Designing a minibinder against a phage protein from Acetobacteraceae

A tryptophan lies among the strands that form the binding site of this target, a phage protein from Acetobacteraceae. Around it are hydrophobic, polar and charged side chains, bordered by loops.

Target sequence: MTTPAVWSDAWTRATAAAQAGGTRVLDQAAQNPDVPTGPFWVMETTSGTSDRAGAGDPVNVEDGTIWLHLMVPRGTGSLPALTSRKAMSNAFRAATGLPEGLAYHEHSFDPPDLNQTGNRIRFSLGIDYQYQDILT

Starting binder sequence: SVPDRIRREAQRILRRALREDSMREKADFFDREARRLLNEYERENPGMFWMLHGDPKHNVFSITLFMADGSRHAFRFQL

In silico complex, binder last:
């Protein structure tokens, strides 16, 4: 699945951007915190791996997507959610100091999902990445 | 447990979805039936939140459950 270095970089950037906007990012898999009553983010990742075998050193190429799901109460209104999602996207576009072999590229902005849990709407951001890891 | 029952029922939905002819039809079936399942459990389990997301690039659905006791559960369903 997603390489730890990729996950850690994305987590650091996402949590910093969310904190700047007064929100939290929840780890999809492992944490037992209370769910916030206001807006919050959920981060998840998907990935596929392919080798690029050749004459040089073996390279494992990981292509994937960082999904950042903004969950907002229905009464929040679309503009604040869209603004917050754009700010998260910009934080990744402005990223510097990336780990060696990591690149973020296309951003996908899903239409709002109005039929999620109870009183919440999901605004999802997908950030595509490629990670080149030299196999040793 | 409630998360375990949801996982099992969603897995049954996946098996039914895989009988559809195209990837689009498989995804539409899973999305529809999983939402129905999750809405039923939400009504019966106050304080449970859920998130369903389909990733069309990887043909995978994820279900995330936020339980009233603070626990979180994540399940993935590959089409």
């Amino acid at each position: 699945m997603t390489t730890p270095a990729v996950w850690s970089d994305a987590w650091t950037r996402a949590t910093a951007a969310a904190q700047a906007g007064g929100t939290r990012v929840l780890d999809q898999a492992a944490q037992n915190p209370d769910v916030p009553t206001g807006p919050f983010w959920v981060m998840e990742t998907t990935s596929g791996t392919s080798d690029r075998a050749g004459a040089g050193d073996p390279v494992n190429v990981e292509d994937g997507t960082i999904w950042l799901h903004l969950m907002v109460p229905r009464g929040t209104g679309s503009l604040p959610a869209l603004t917050s999602r754009k700010a998260m996207s910009n934080a990744f576009r402005a990223a510097t100091g990336l780990p060696e072999g990591l690149a973020y590229h296309e951003h996908s902005f899903d239409p709002p999902d109005l039929n999620q849990t109870g009183n919440r709407i999901r605004f999802s951001l997908g950030i595509d990445y490629q990670y080149q890891d030299i196999l040793t | 447990s409630v998360p375990d029952r949801i996982r099992r029922e969603a897995q049954r939905i996946l098996r039914r979805a895989l009988r559809e002819d195209s990837m689009r039809e498989k995804a539409d079936f899973f999305d529809r039936e999983a939402r129905r399942l999750l809405n039923e459990y939400e009504r019966e389990n106050p304080g449970m939140f859920w998130m369903l997301h389909g990733d069309p690039k990887h043909n995978v659905f994820s279900i995330t459950l936020f339980m009233a006791d603070g626990s979180r559960h994540a399940f993935r369903f590959q089409l």

The 79-residue binder meets the site with three strands, a loop and its second helix, placing its His53 and Asp55 against that tryptophan, Trp67. All structures and outcomes here come from computation, and none has been checked by experiment. Every swap is in the binder, and each mutant is compared with the baseline, the best design up to that point.

1. What does R35K do in the binder's second helix? Result: Predicted affinity rises. Arg35 forms a salt bridge with target Asp113 and a hydrogen bond to the backbone of Asn115, but sits near the target's positive Arg122. Lysine keeps the salt bridge and rests against Asn115 without that close approach, so reduced repulsion may explain the gain, although binder Asp31 now nears target Asp113. R35K joins the baseline.

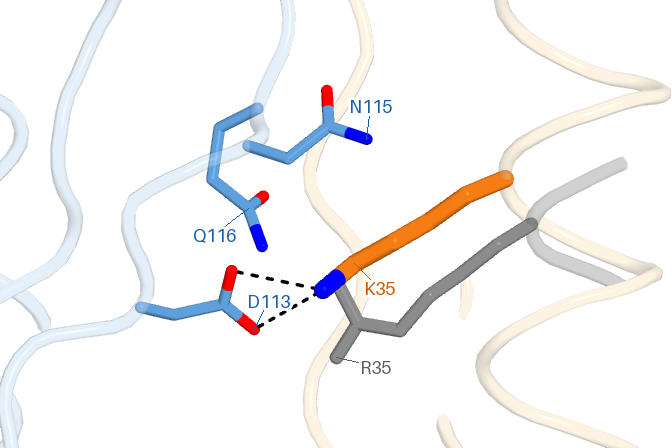
R35K is shown with the old side chain in gray, the new one in orange, and target Asp113, Asn115 and Gln116 in blue. Each close-up shows one of several predicted models, with close polar atoms joined by dashes; the description keeps to bonds found in a majority of the models.

2. How does H53M fare in the first strand? Result: It is predicted to be strongly deleterious. His53 lies against target Trp67, His69 and Arg122 and hydrogen-bonds to Asp110. The mutant cannot be placed reliably on the target, so there are no new contacts to explain the loss. The baseline keeps His53.

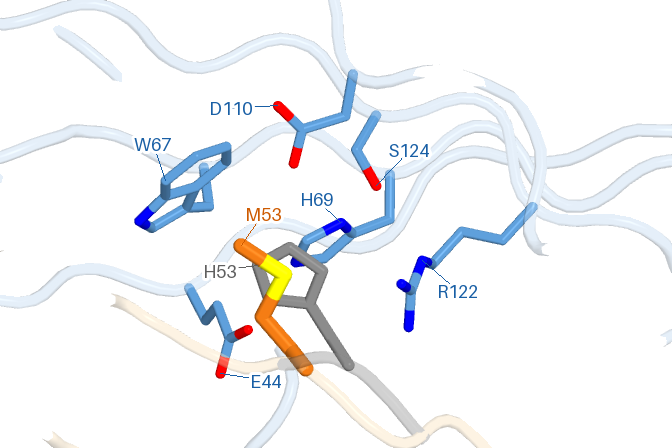
H53M is shown with target Glu44, Trp67, His69, Asp110 and Arg122.

3. What happens when H53V is paired with R72M in the third strand? Result: The pair is predicted to be neutral. Valine still touches target His69 and Arg122 but gives up Trp67 and Asp110. Methionine trades arginine's hydrogen bonds to the target backbone at Asp27 and Ala30 for packing against Leu26, Gln28 and Pro33. The two effects could both be small or could cancel. Neither swap is kept.

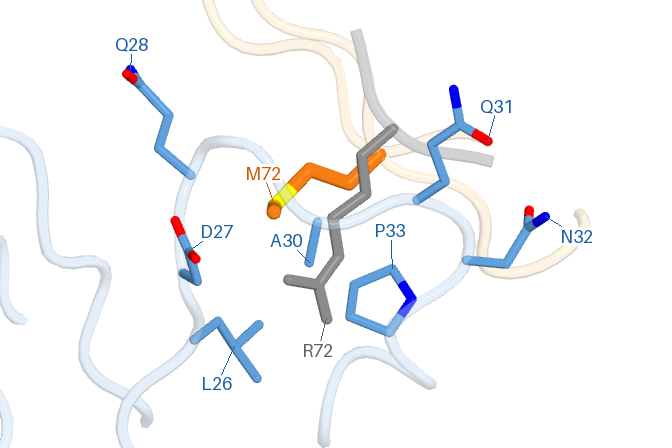
R72M is shown with target Leu26, Asp27, Gln28, Ala30 and Pro33.

4. What follows from W50T, in the first strand, together with R72L? Result: Predicted affinity is about unchanged. Trp50 contacts target Gln116 and hydrogen-bonds to Thr117, whereas threonine only grazes Gln116. Leucine meets target Gln28 and Pro33 but cannot make arginine's hydrogen bonds. Elsewhere, binder Lys35 loses its salt bridge while new packing appears at target Thr46 and Ser47. The baseline stays as it is.

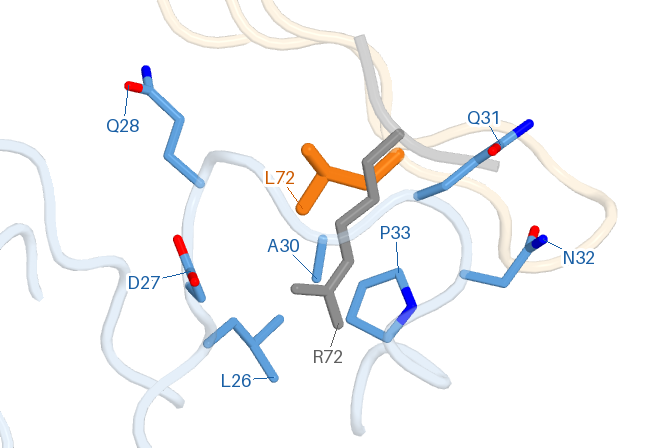
R72L is shown with target Leu26, Asp27, Gln28, Asn32 and Pro33.

5. What does R72M do alone? Result: It is predicted to be beneficial. Methionine again gives up the bonds to the target backbone and settles against Leu26, Gln28 and Pro33. A flexible nonpolar chain plausibly suits this leucine and proline surface better than a charged one. Mutant 3 differs only by H53V, which suggests that valine offsets the benefit there. R72M is carried forward.

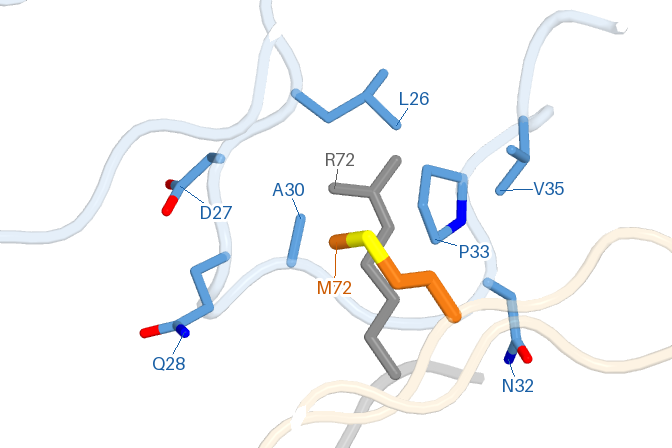
R72M is shown with target Leu26, Gln28, Asn32, Pro33 and Val35.

6. How does the second strand respond to T64G? Result: Predicted affinity falls. Thr64 hydrogen-bonds to target Gln28, which glycine scarcely reaches, and binder Met51 loses contact with target Val42. The missing bond is a likely cause, and glycine also tends to destabilize strands. Thr64 stays.

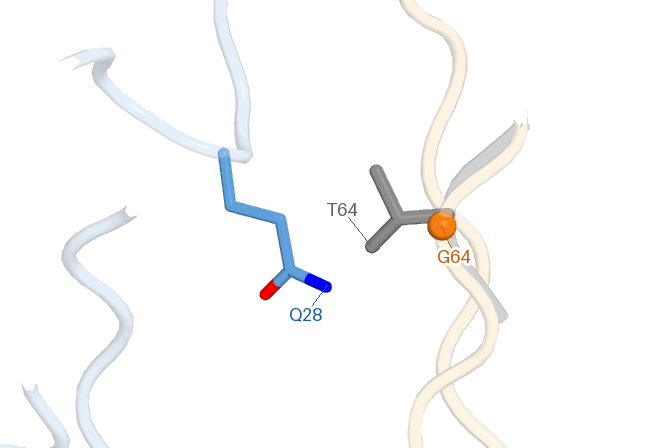
T64G is shown with target Gln28.

7. What is the effect of A74V in the third strand? Result: The swap is predicted to be deleterious. Both side chains touch target Gln28, and binder Arg76 even gains a hydrogen bond to it, so the contacts do not explain the decline. One possibility is that a branched side chain crowds the glutamine. Ala74 is retained.

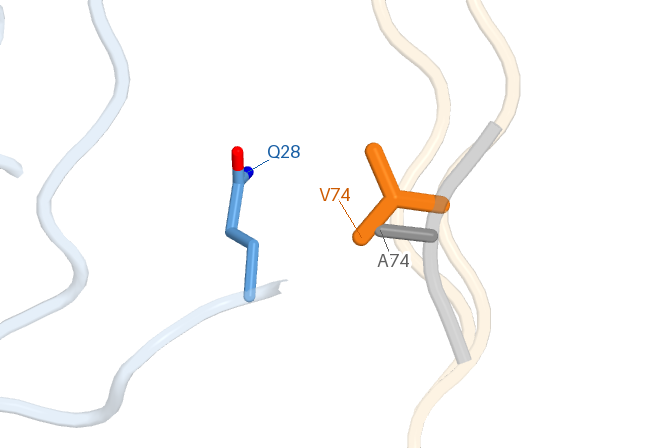
A74V is shown with target Gln28.

8. What comes of V60I in the second strand? Result: Predicted affinity holds steady. The longer isoleucine turns a marginal contact with target Thr46 into fuller packing, while binder Met51 parts from target Val42. These changes may balance, and the baseline keeps Val60.

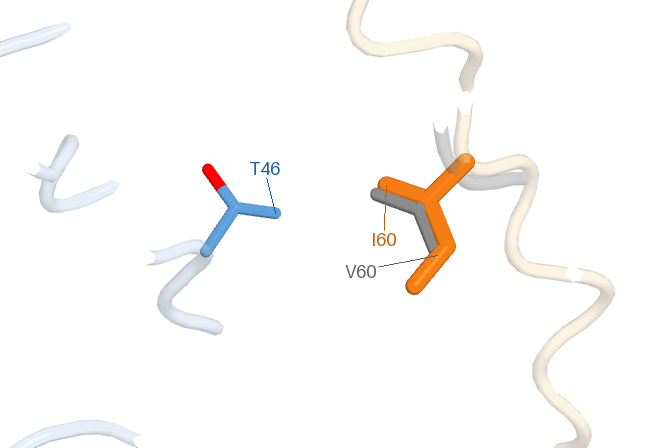
V60I is shown with target Thr46.

9. How does S71A fare in the third strand? Result: It is predicted to be neutral. Serine only brushes target Asn32 and Pro33, and alanine only brushes Asn32. The hydroxyl makes no hydrogen bond to the target, so it seems to contribute little. The swap is not adopted.

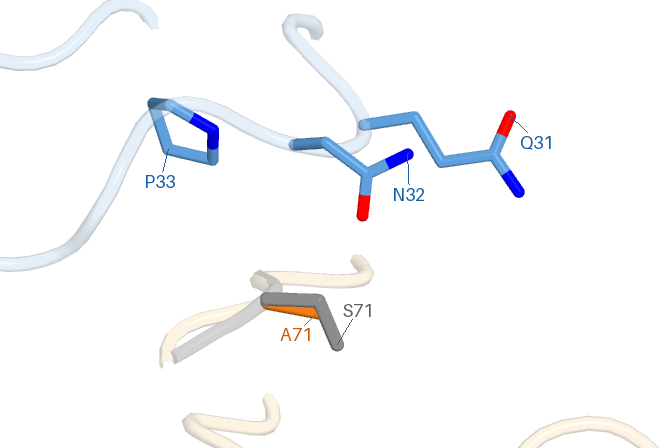
S71A is shown with target Gln31, Asn32 and Pro33.

10. What happens with E42K in the second helix plus F66I in the second strand? Result: Predicted affinity falls sharply. Glu42 hydrogen-bonds to target Thr117 and the backbone of Gly118, and lysine keeps neither bond. Phe66 covers a hydrophobic patch of target Val35, Phe40 and Val42, of which isoleucine reaches only Val35. Either loss could matter, and this mutant cannot separate them. Both swaps are dropped.

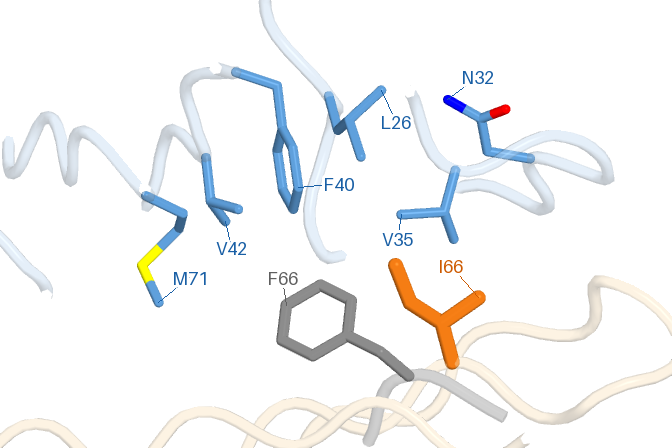
F66I is shown with target Leu26, Val35, Phe40, Val42 and Met71.

11. What does R76H do in the third strand? Result: The prediction is neutral. In this baseline, Arg76 makes only glancing contact with target Thr45 and Thr46. Histidine instead hydrogen-bonds to target Gln28, with no evident net gain, perhaps because a surface bond competes with water. Arg76 remains.

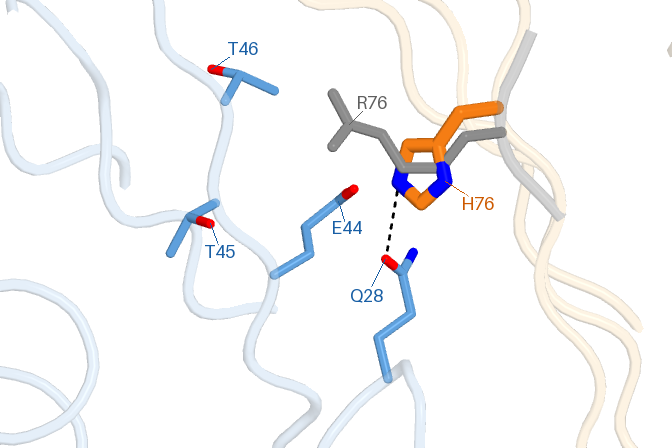
R76H is shown with target Gln28, Glu44, Thr45 and Thr46.

12. What is the effect of F49Y in the first strand? Result: Predicted affinity rises. Phe49 rests against target Phe40 and Arg120. Tyrosine lies along target Thr117, Gly118 and Arg120 and adds a hydrogen bond to the arginine, while binder Phe66 gains contact with target Met71. A ring with a hydroxyl probably suits this partly polar surface because it can both pack and bond. F49Y enters the baseline.

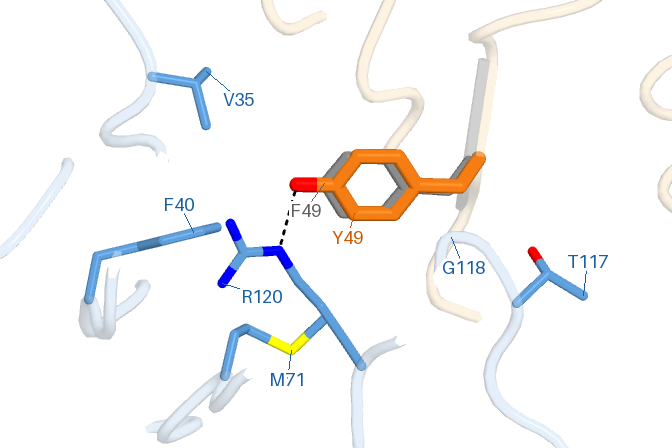
F49Y is shown with target Phe40, Thr117, Gly118 and Arg120.

13. How does the design respond to A74I? Result: This swap is predicted to be strongly deleterious. Isoleucine touches target Gln28, as alanine does, but distant contacts shift. Binder Tyr49 loses its hold on target Arg120, and binder His53 switches its hydrogen bond from target Glu44 to Asp110. The added bulk may nudge the binder out of position, even though its Lys35 regains a salt bridge. Ala74 stays.

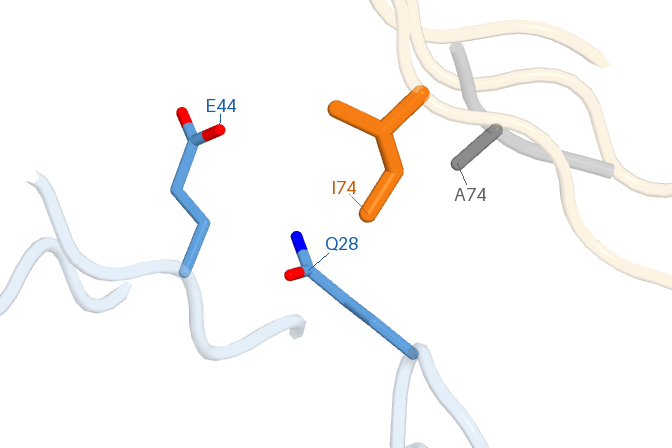
A74I is shown with target Gln28 and Glu44.

14. What comes of H58S, in the loop after the first strand? Result: Predicted affinity hardly moves. His58 hydrogen-bonds to target Thr46 and the backbone of Asp63 and lies against Thr46, Ser47 and Gly64. Serine keeps only a faint contact with Thr46. The contacts do not explain why so much can be lost at so little cost. The baseline is unchanged.

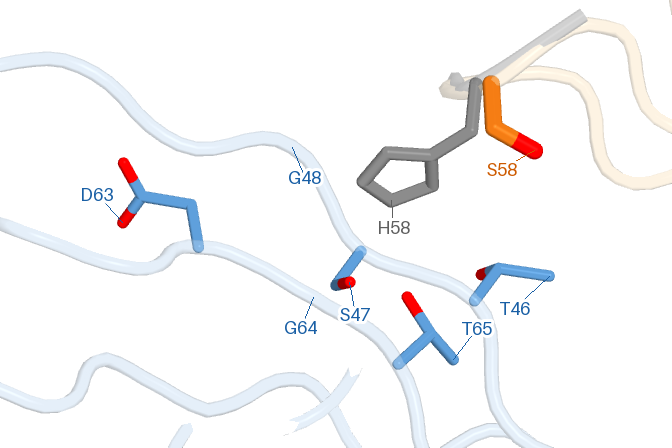
H58S is shown with target Thr46, Ser47, Asp63 and Gly64.

15. What happens when W50H and H58F are combined? Result: Together they are predicted to be beneficial. His50 preserves tryptophan's hydrogen bond and packing with target Thr117 and adds backbone hydrogen bonds to Gln116 and Thr117. Phe58 gives up histidine's hydrogen bonds but spreads over target Thr46, Ser47, Gly48, Asp63 and Gly64, where the glycines may offer a flat bed for a ring. Neither swap is tried alone, so the credit cannot be divided. Both are carried forward.

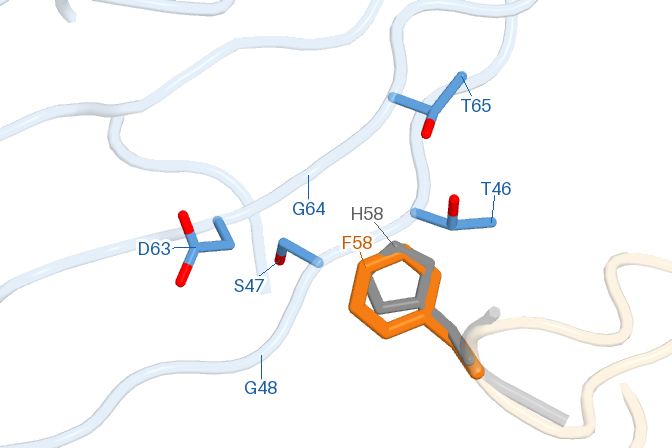
H58F is shown with target Thr46, Ser47, Gly48, Asp63 and Gly64.

16. What does A74I do on this updated baseline? Result: Predicted affinity falls. Isoleucine still contacts target Gln28, but binder Ser62 and Thr64 both lose their hydrogen bonds to that residue. This fits the idea that a larger side chain here disturbs the glutamine and its partners. The swap is discarded.

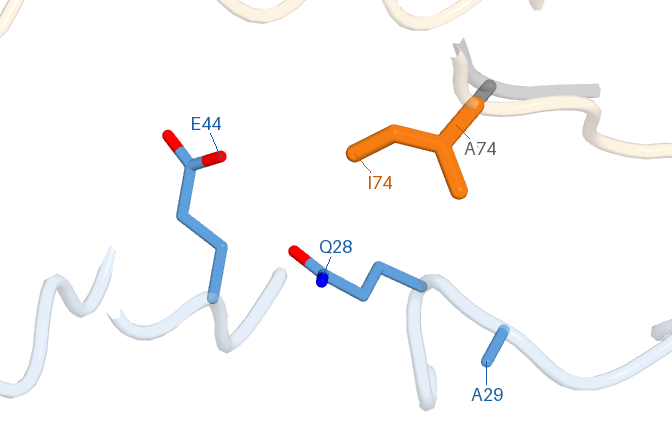
A74I is shown with target Gln28, Ala29 and Glu44.

The best design overall is mutant 15, which carries R35K, F49Y, W50H, H58F and R72M. Its predicted affinity is far above that of the starting binder, and its interface is modelled with confidence.

Final binder sequence: SVPDRIRREAQRILRRALREDSMREKADFFDREAKRLLNEYERENPGMYHMLHGDPKFNVFSITLFMADGSMHAFRFQL

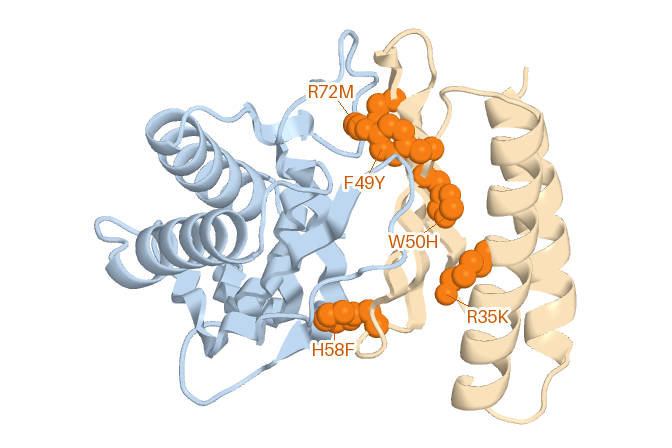
The final complex is shown with the target in pale blue, the binder in pale orange and the side chains that differ from the start as orange spheres.

What does this target want from a binder? Along the binder's first strand, the predictions favor rings that can also hydrogen-bond: Tyr49 beside target Arg120, and His53 against target Trp67 and His69. His50 at target Thr117 and Phe58 over the target's glycine-rich surface are favored as a pair. Nonpolar side chains suit the hydrophobic region, with binder Met72 against target Leu26 and binder Phe66 over target Val35, Phe40, Val42 and Met71. In the helix, lysine is preferred to arginine at position 35.

Polar contacts complete the modelled interface. Binder Glu42 bonds to target Thr117, binder Asp55 to target Thr46 and Trp67, and binder Ser62 and Thr64 to target Gln28, while binder Lys57 pairs with target Asp128. Of these binder residues, only Thr64 is tested alone. Binder positions 60, 71 and 76 tolerate the swaps tried without predicted gain.

The predictions disfavor methionine at binder position 53, and probably valine too, along with glycine at 64 and the combination of E42K and F66I. They also favor keeping position 74 small, since valine and isoleucine both lower predicted affinity there.